# Changing a minibinder against a bacterial metal-binding protein

The target is a metal-binding protein from bacteria.

Target sequence: MECFTPIRCQPKGAILKDRVTICDTCAEPGGRAPGADWAMALTKAAQDCGLQVEFVTCSCLNMCQSPVAFALQGAHKATYLFSGADPAQDTQDMLGLLKLYADAPEGWITEAEAAGRLRLCLQGRVPKL

Starting binder sequence: QRTYYNVSEKEQYDKIIELFGDNFLWAIFLEKEEVGDIIIYRYEIEFKDGTVDYVIFKRRKNQ

Co-folded model of the target and the binder:
């Protein structure tokens, strides 16, 4: 699944779903890049709990210091950047984060207990446009 | 500001969760600095009420 085409960038116009973009090239030294497999696992986990969230992959988010990196975006909502997520233990915390984001006015999260370990993975946030 | 000694990189996240439990919103890593044989890590802890505090970990380079 591609984030962009090289010549034509088609904006995902009326985004009906919040979106998580997961880096699929970041890996620990000597390891496989886990992002694509995690996106698939997260898609299934979100479907199983009824979350309306799109998971996509992108080849680089320039946050490879700590795999795995991801971005969280939604129409008219804040944008969040994370790194250091661990697919082996953070899937449920990701679902918690996504529920918080969906319920937060303009995506601006003010209580984050349900995001568990991901509370320590925040790299940046930008208010809604 | 709180300073803690001899906490490994692997233990820092667990230490922050232990110290603050559900009372913090985000823990943001700010910097890692080496001063001689001491490594210093600085975190900003943002609380739910918008106030901030800082956590410092210091450990010797090792091993």
């Amino acid at each position: 699944m591609e984030c962009f085409t090289p010549i034509r960038c088609q904006p995902k116009g009326a985004i009906l779903k919040d979106r998580v973009t997961i880096c699929d090239t970041c890996a620990e030294p000597g390891g496989r890049a886990p992002g694509a497999d995690w996106a698939m696992a997260l898609t299934k986990a979100a479907q199983d709990c009824g979350l309306q969230v799109e998971f996509v992959t992108c080849s680089c988010l320039n946050m490879c210091q700590s795999p795995v990196a991801f971005a969280l975006q939604g129409a008219h909502k804040a944008t969040y950047l994370f790194s250091g997520a661990d697919p082996a233990q953070d899937t449920q915390d990701m679902l918690g984060l996504l529920k918080l984001y969906a319920d937060a006015p303009e995506g601006w999260i003010t209580e984050a207990e349900a995001a568990g370990r991901l509370r320590l993975c925040l790299q940046g946030r930008v208010p809604k446009l | 500001q709180r300073t803690y000694y001899n906490v490994s990189e692997k233990e820092q996240y667990d230490k922050i969760i232990e110290l603050f439990g559900d009372n913090f919103l985000w823990a943001i890593f700010l910097e890692k600095e080496e001063v001689g044989d001491i490594i210093i890590y600085r975190y900003e802890i943002e609380f739910k009420d918008g106030t901030v505090d800082y956590v410092i970990f210091k450990r010797r380079k090792n091993q």

All structures here are computer models, and every effect on binding is predicted from them rather than measured.

## Step 1: L25E

What happens when L25, on the binder's second strand, becomes glutamate?

Prediction: L25E ranks higher than the starting design. The leucine lies against the target loop from I109 to A112. The glutamate still touches E111 and A112 and also hydrogen-bonds to their backbone, which probably outweighs its closeness to the target's negative E113. Nearby, binder F24 gains a backbone hydrogen bond to target R119, while binder I28 meets target L122 and binder F29 pairs with that residue's backbone. This variant becomes the template, the design on which the next change is made.

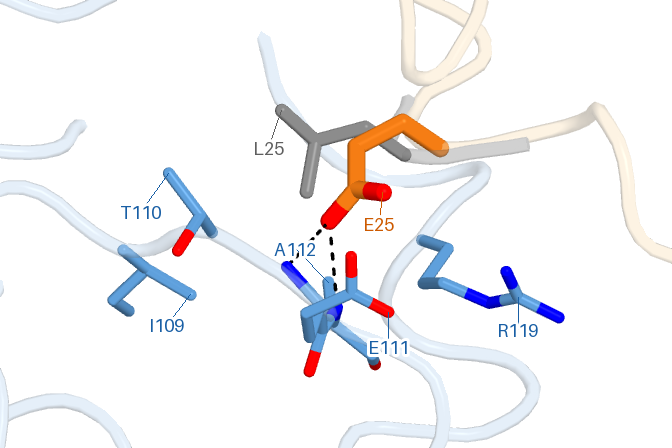
L25E, with the old side chain in gray, the new one in orange, and target I109, T110, E111, A112 and R119 in blue. Each close-up shows one of several predicted models, with close polar atoms joined by dashes; the description keeps to bonds found in a majority of the models.

## Step 2: Y13L

How does the design fare with leucine replacing Y13 in the binder's first helix?

Prediction: It scores above the template. The tyrosine rests against target G116, R117 and L120, and the leucine keeps G116 and L120. Elsewhere, binder F29 reaches target S66 and binder K48 touches target E111. A compact aliphatic side chain may fit beside L120 more easily than a ring with a polar tip. Y13L is carried forward.

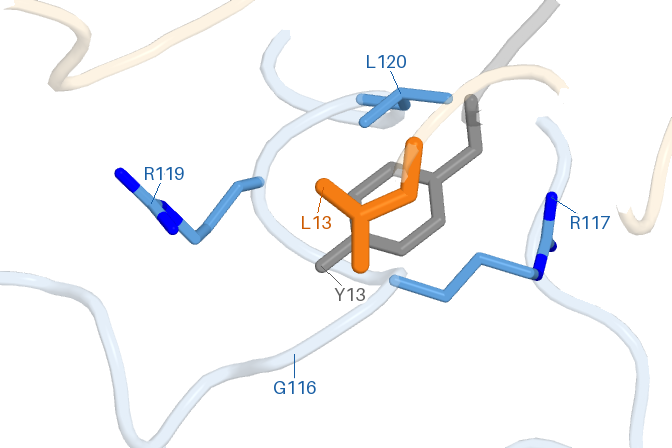
Y13L beside target G116, R117, R119 and L120.

## Step 3: E25Y and W26Q

What follows when two neighbors on the binder's second strand change together, E25 to tyrosine and W26 to glutamine?

Prediction: The pair comes out far behind in the prediction, and the binder cannot be placed reliably. In the template, E25 bonds to the backbone of target E111 and A112, while W26 nestles among target F82, I109, A112, R119 and L122. Both sets of interactions are plausibly disrupted, but this step cannot divide the blame. Neither change is kept.

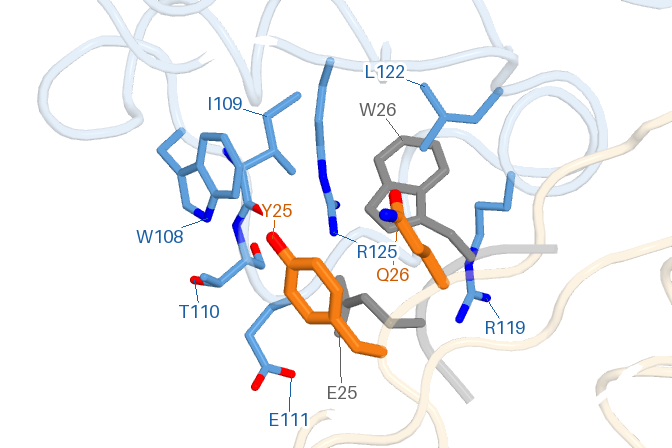
E25Y and W26Q laid onto the template's pose, with target W108, I109, T110, E111, R119, L122 and R125.

## Step 4: W26Y

What is the effect of exchanging binder W26 for another aromatic residue, tyrosine?

Prediction: W26Y ranks far lower than the template. The tryptophan's contacts, including target F82, I109 and L122, give way to an uncertain binding arrangement. Tyrosine has a smaller ring system and a hydroxyl that is costly to bury without a partner, so it probably suits this largely hydrophobic site poorly. W26 stays.

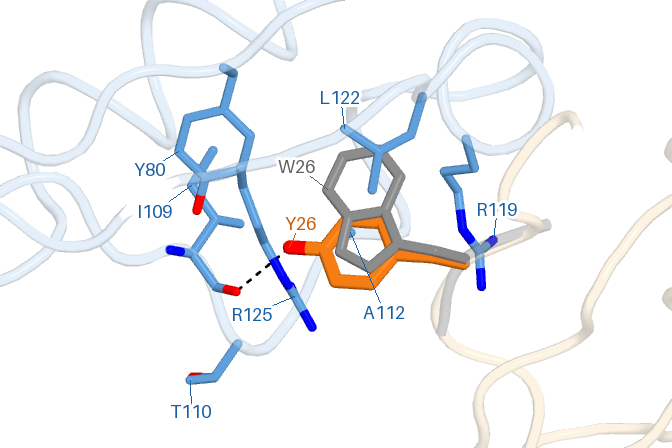
W26Y among target Y80, I109, T110, A112, R119, L122 and R125.

## Step 5: W26Q

How does the binder respond to W26Q alone, with E25 left in place?

Prediction: This change is expected to reduce affinity sharply. Again no dependable bound structure emerges. A flexible, polar glutamine presumably cannot replace the broad surface that tryptophan offers target F82, I109 and L122. W26Q is therefore enough to cause a large drop like that of step 3, although the effect of E25Y alone remains unknown. The template is unchanged.

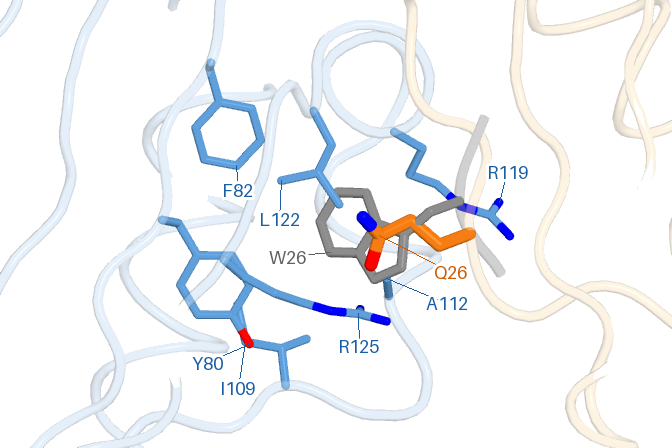
W26Q laid onto the template's pose, with target Y80, F82, I109, A112, R119, L122 and R125.

## Step 6: K32H

Where does the design rank when K32, on the binder's third strand, becomes histidine?

Prediction: It ranks worse than the template. The lysine only grazes target E28 and S66, and the histidine makes no lasting contact. Binder F29 also loses its contact with target S66 and its backbone bond with L122, and binder Y43 parts from target L120. The cost may come from these indirect losses more than from position 32 itself. K32 is retained.

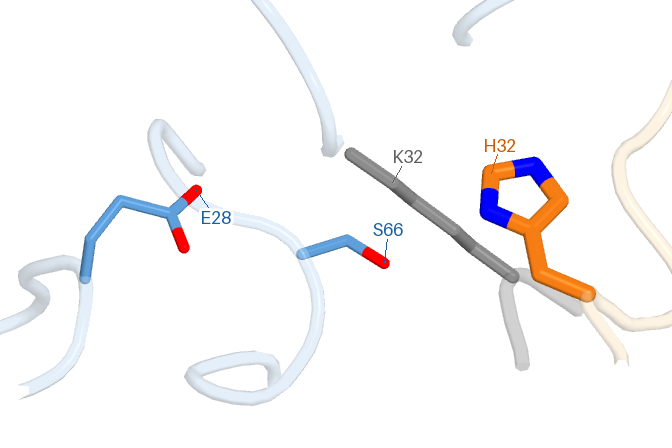
K32H near target E28 and S66.

## Step 7: A27D and F29M

What results from aspartate at binder A27, on the second strand, together with methionine at F29 in the following loop?

Prediction: The variant scores far below the template, with no trustworthy placement on the target. In the template, A27 pairs its backbone with target R119 and sits against L120. Binder F29 touches target S66 and C121 and bonds through its backbone to L122 and Q123. A charge beside the hydrophobic L120 is a plausible problem, but neither change is isolated here. Both are dropped.

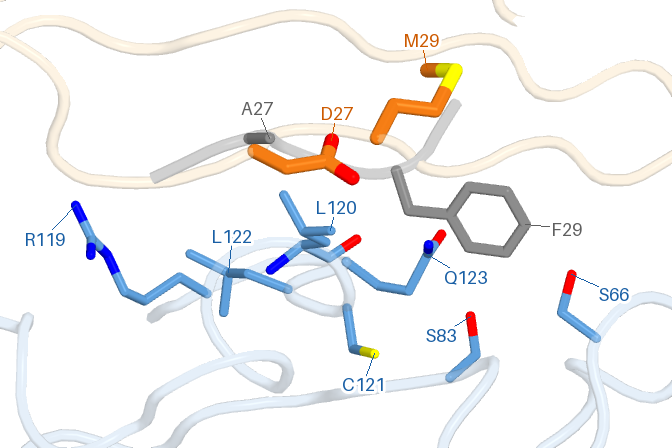
A27D and F29M with target S66, S83, R119, L120, C121, L122 and Q123.

## Step 8: W26F and L30P

How does phenylalanine at binder W26 fare alongside proline at the binder's loop residue L30?

Prediction: Together they rank lower than the template. F26 keeps the tryptophan's partners and adds target Y80 and R125, and P30 brushes target Q123, whereas L30 has no stable partner. However, binder E25 and K48 no longer rest against target E111, and binder I28 leaves target L122. The smaller ring may fill the site less well, or proline may distort the backbone, and this step cannot separate the two. The template keeps W26 and L30.

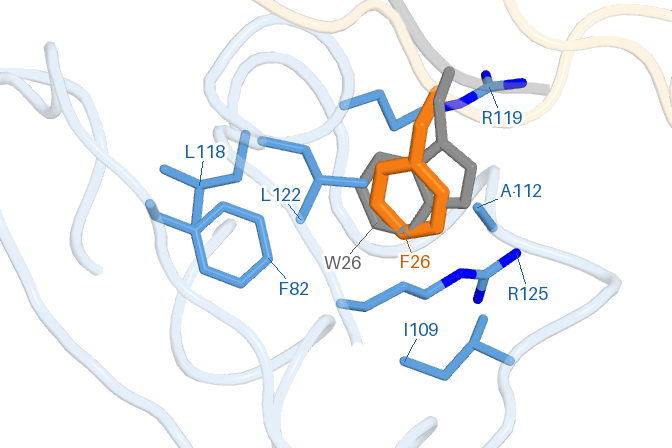
W26F among target F82, I109, A112, L118, R119, L122 and R125.

## Step 9: E46Y

What does tyrosine do in place of E46 on the binder's fourth strand?

Prediction: E46Y comes out behind in the prediction. The glutamate forms a salt bridge with target R125, which the neutral tyrosine only skims. Binder F29 also loses touch with target S66. Removal of the charge pair is the likeliest explanation, and E46 stays.

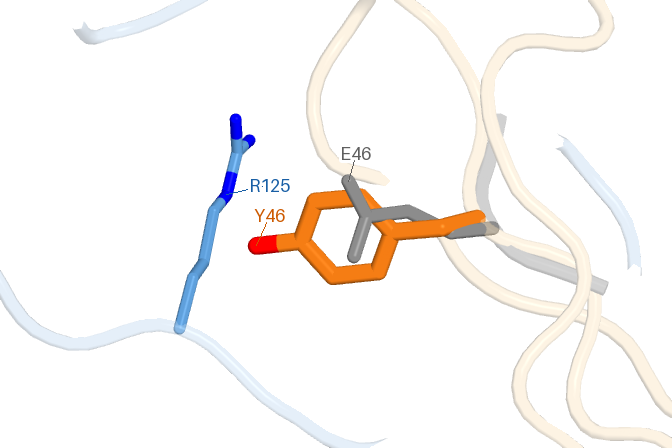
E46Y beside target R125.

## Step 10: A27V

What if binder A27 becomes valine, a somewhat larger nonpolar residue?

Prediction: A27V ranks far worse than the template. The alanine lies against target L120 while its backbone bonds to that of R119, but with valine the model finds no convincing complex. Paired backbones bring the chains close together, so there may be no room for a branched side chain, even a hydrophobic one. The change is discarded.

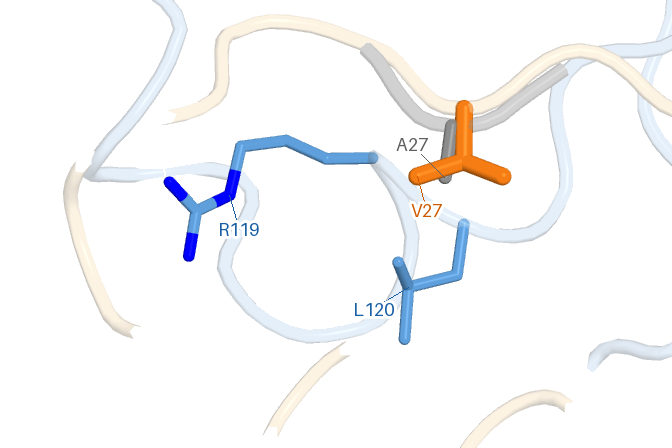
A27V next to target R119 and L120.

## Step 11: F29N

How does the ranking respond when the binder's loop residue F29 becomes asparagine?

Prediction: F29N comes out ahead in the prediction. The ring's contact with target S66 disappears, and the asparagine hydrogen-bonds to target S83 instead. Contact with C121 and the backbone bonds to L122 and Q123 all persist. A small amide seems to find a polar partner here without disturbing the backbone pairing. F29N joins the template.

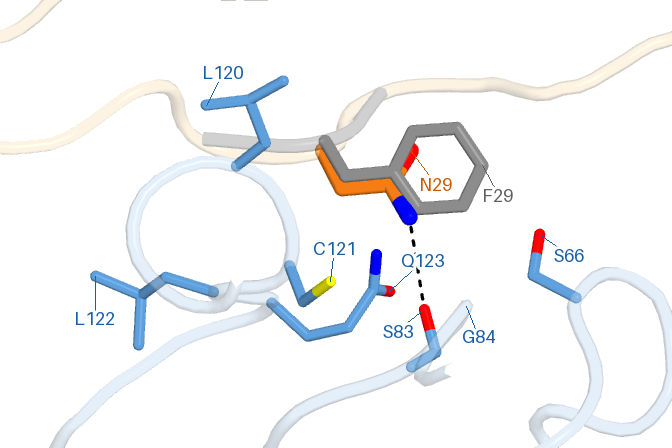
F29N with target S66, S83, G84, L120, C121, L122 and Q123.

## Step 12: E25K

What comes of reversing the charge at binder position 25, from glutamate to lysine?

Prediction: E25K is expected to reduce affinity. The lysine keeps the backbone bond to target R119 and touches T110, but lacks the glutamate's hydrogen bonds to the backbone of E111 and A112. It also brings a positive charge near target R125. Although the target loop is acidic, accepting hydrogen bonds from its backbone appears to matter more here than complementing its charge, and neither lysine nor leucine has a side chain that can do so. E25 remains.

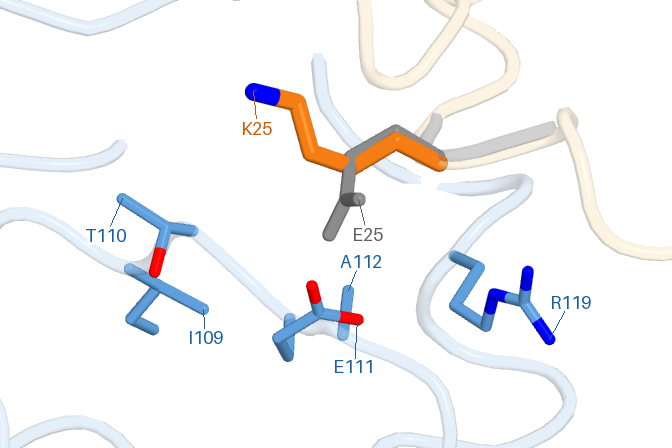
E25K beside target I109, T110, E111, A112 and R119.

## Step 13: F24Y

What is the effect of adding a hydroxyl to the binder's loop residue F24, making it tyrosine?

Prediction: F24Y scores far below the template. Like the phenylalanine, the tyrosine leans on target R119 and bonds to it through the binder backbone, and it adds a hydrogen bond to R119's own backbone. Elsewhere, binder L13 loses contact with target G116. These contacts do not explain so large a drop. F24 is kept.

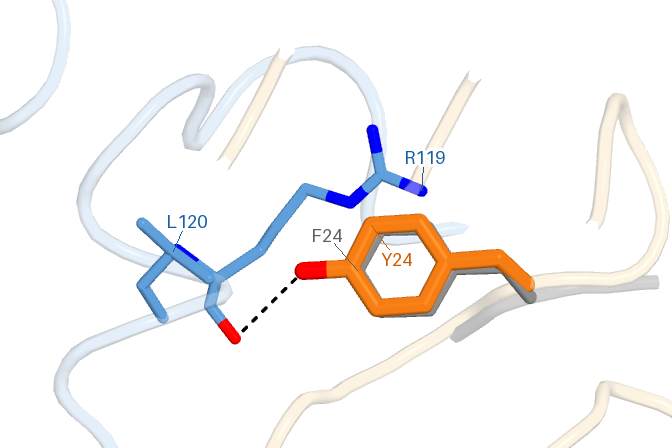
F24Y near target R119 and L120.

## Step 14: A27S

How does serine, small but polar, perform in place of binder A27?

Prediction: The design ranks far lower. The serine preserves the alanine's contacts with target R119 and L120 and adds a hydrogen bond to the R119 backbone. Yet binder I28 loses contact with target L122, binder N29 loses its backbone bond to that residue, and binder L13 leaves target G116. Accommodating the hydroxyl may shift the strand, which would agree with the valine and aspartate variants in suggesting room for little more than a methyl group. A27 stays.

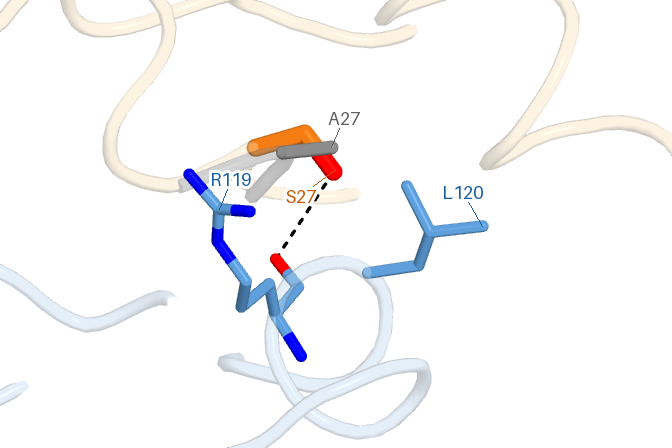
A27S next to target R119 and L120.

## Step 15: Q12Y

What happens when Q12, in the binder's first helix, becomes tyrosine?

Prediction: Q12Y ranks about level with the template. Either side chain makes only glancing contact with target L120, which suggests a peripheral position. The backbone bond between binder N29 and target L122 is lost, as is the contact of binder Y43 with target L120, without an evident net cost. The change is not adopted.

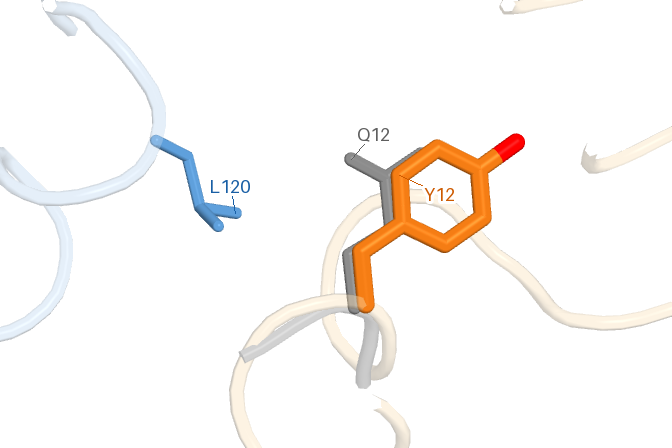
Q12Y near target L120.

## Step 16: Q12L and Y43V

Where does the binder land with leucine at Q12 and valine at Y43, on its fourth strand?

Prediction: The pair is expected to enhance affinity. L12, like the glutamine, hardly reaches target L120, and V43 gives up the tyrosine's contact with that residue. Binder L13 also loses target G116, and binder N29 loses its backbone bond to target Q123. The contacts do not account for the gain. Leucine favors helices and valine favors strands, so the binder's own fold may benefit, but neither change can be credited alone. Both are carried forward.

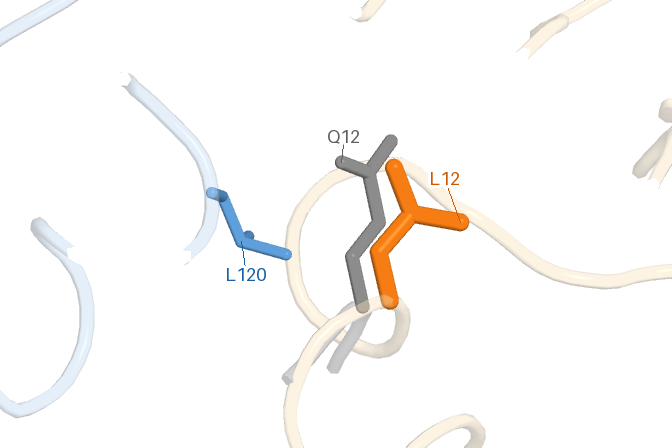
Q12L near target L120.

## The final design: Q12L, Y13L, L25E, F29N and Y43V

The design from step 16 is the best overall. It ranks far better than the starting binder, and its interface is predicted with confidence.

Final binder sequence: QRTYYNVSEKELLDKIIELFGDNFEWAINLEKEEVGDIIIYRVEIEFKDGTVDYVIFKRRKNQ

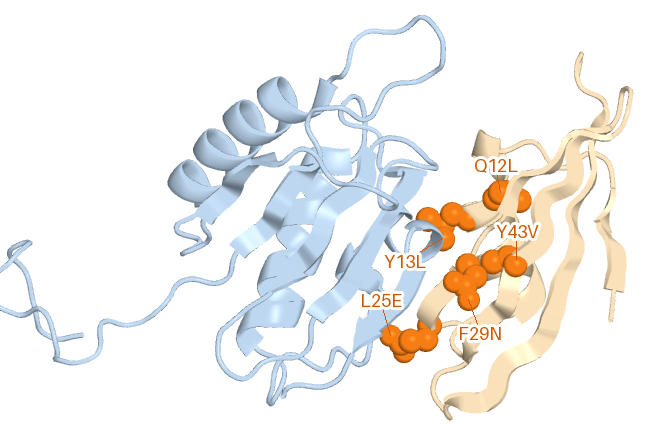
The whole final complex, with the target in pale blue, the binder in pale orange, and side chains that differ from the start as orange spheres.

## What this target wants from a binder

The predictions favor an interface built on binder positions 24 to 29, with the backbones of 27 and 29 paired to target R119 and L122. They prefer tryptophan at 26, against target F82, I109 and L122, and alanine at 27, beside target L120. Glutamate at 25 bonds to the backbone of target E111 and A112, while phenylalanine at 24 lies against target R119 and isoleucine at 28 against target L122. Asparagine outranks phenylalanine at 29, although its bond to target S83 is not among the final model's contacts.

Around this core, the predictions favor leucine at 13, which ends up against target R117 and L120, and glutamate at 46 opposite target R125. Binder K48, never varied, forms salt bridges with target E111 and E113.

The predictions argue against a smaller, more polar residue at 26, enlarging A27, a hydroxyl on F24, a positive charge at 25, histidine at 32 and removing the charge at 46. They also show that an added hydrogen bond need not help, since it accompanies gains at positions 25 and 29 but large losses at 24 and 27.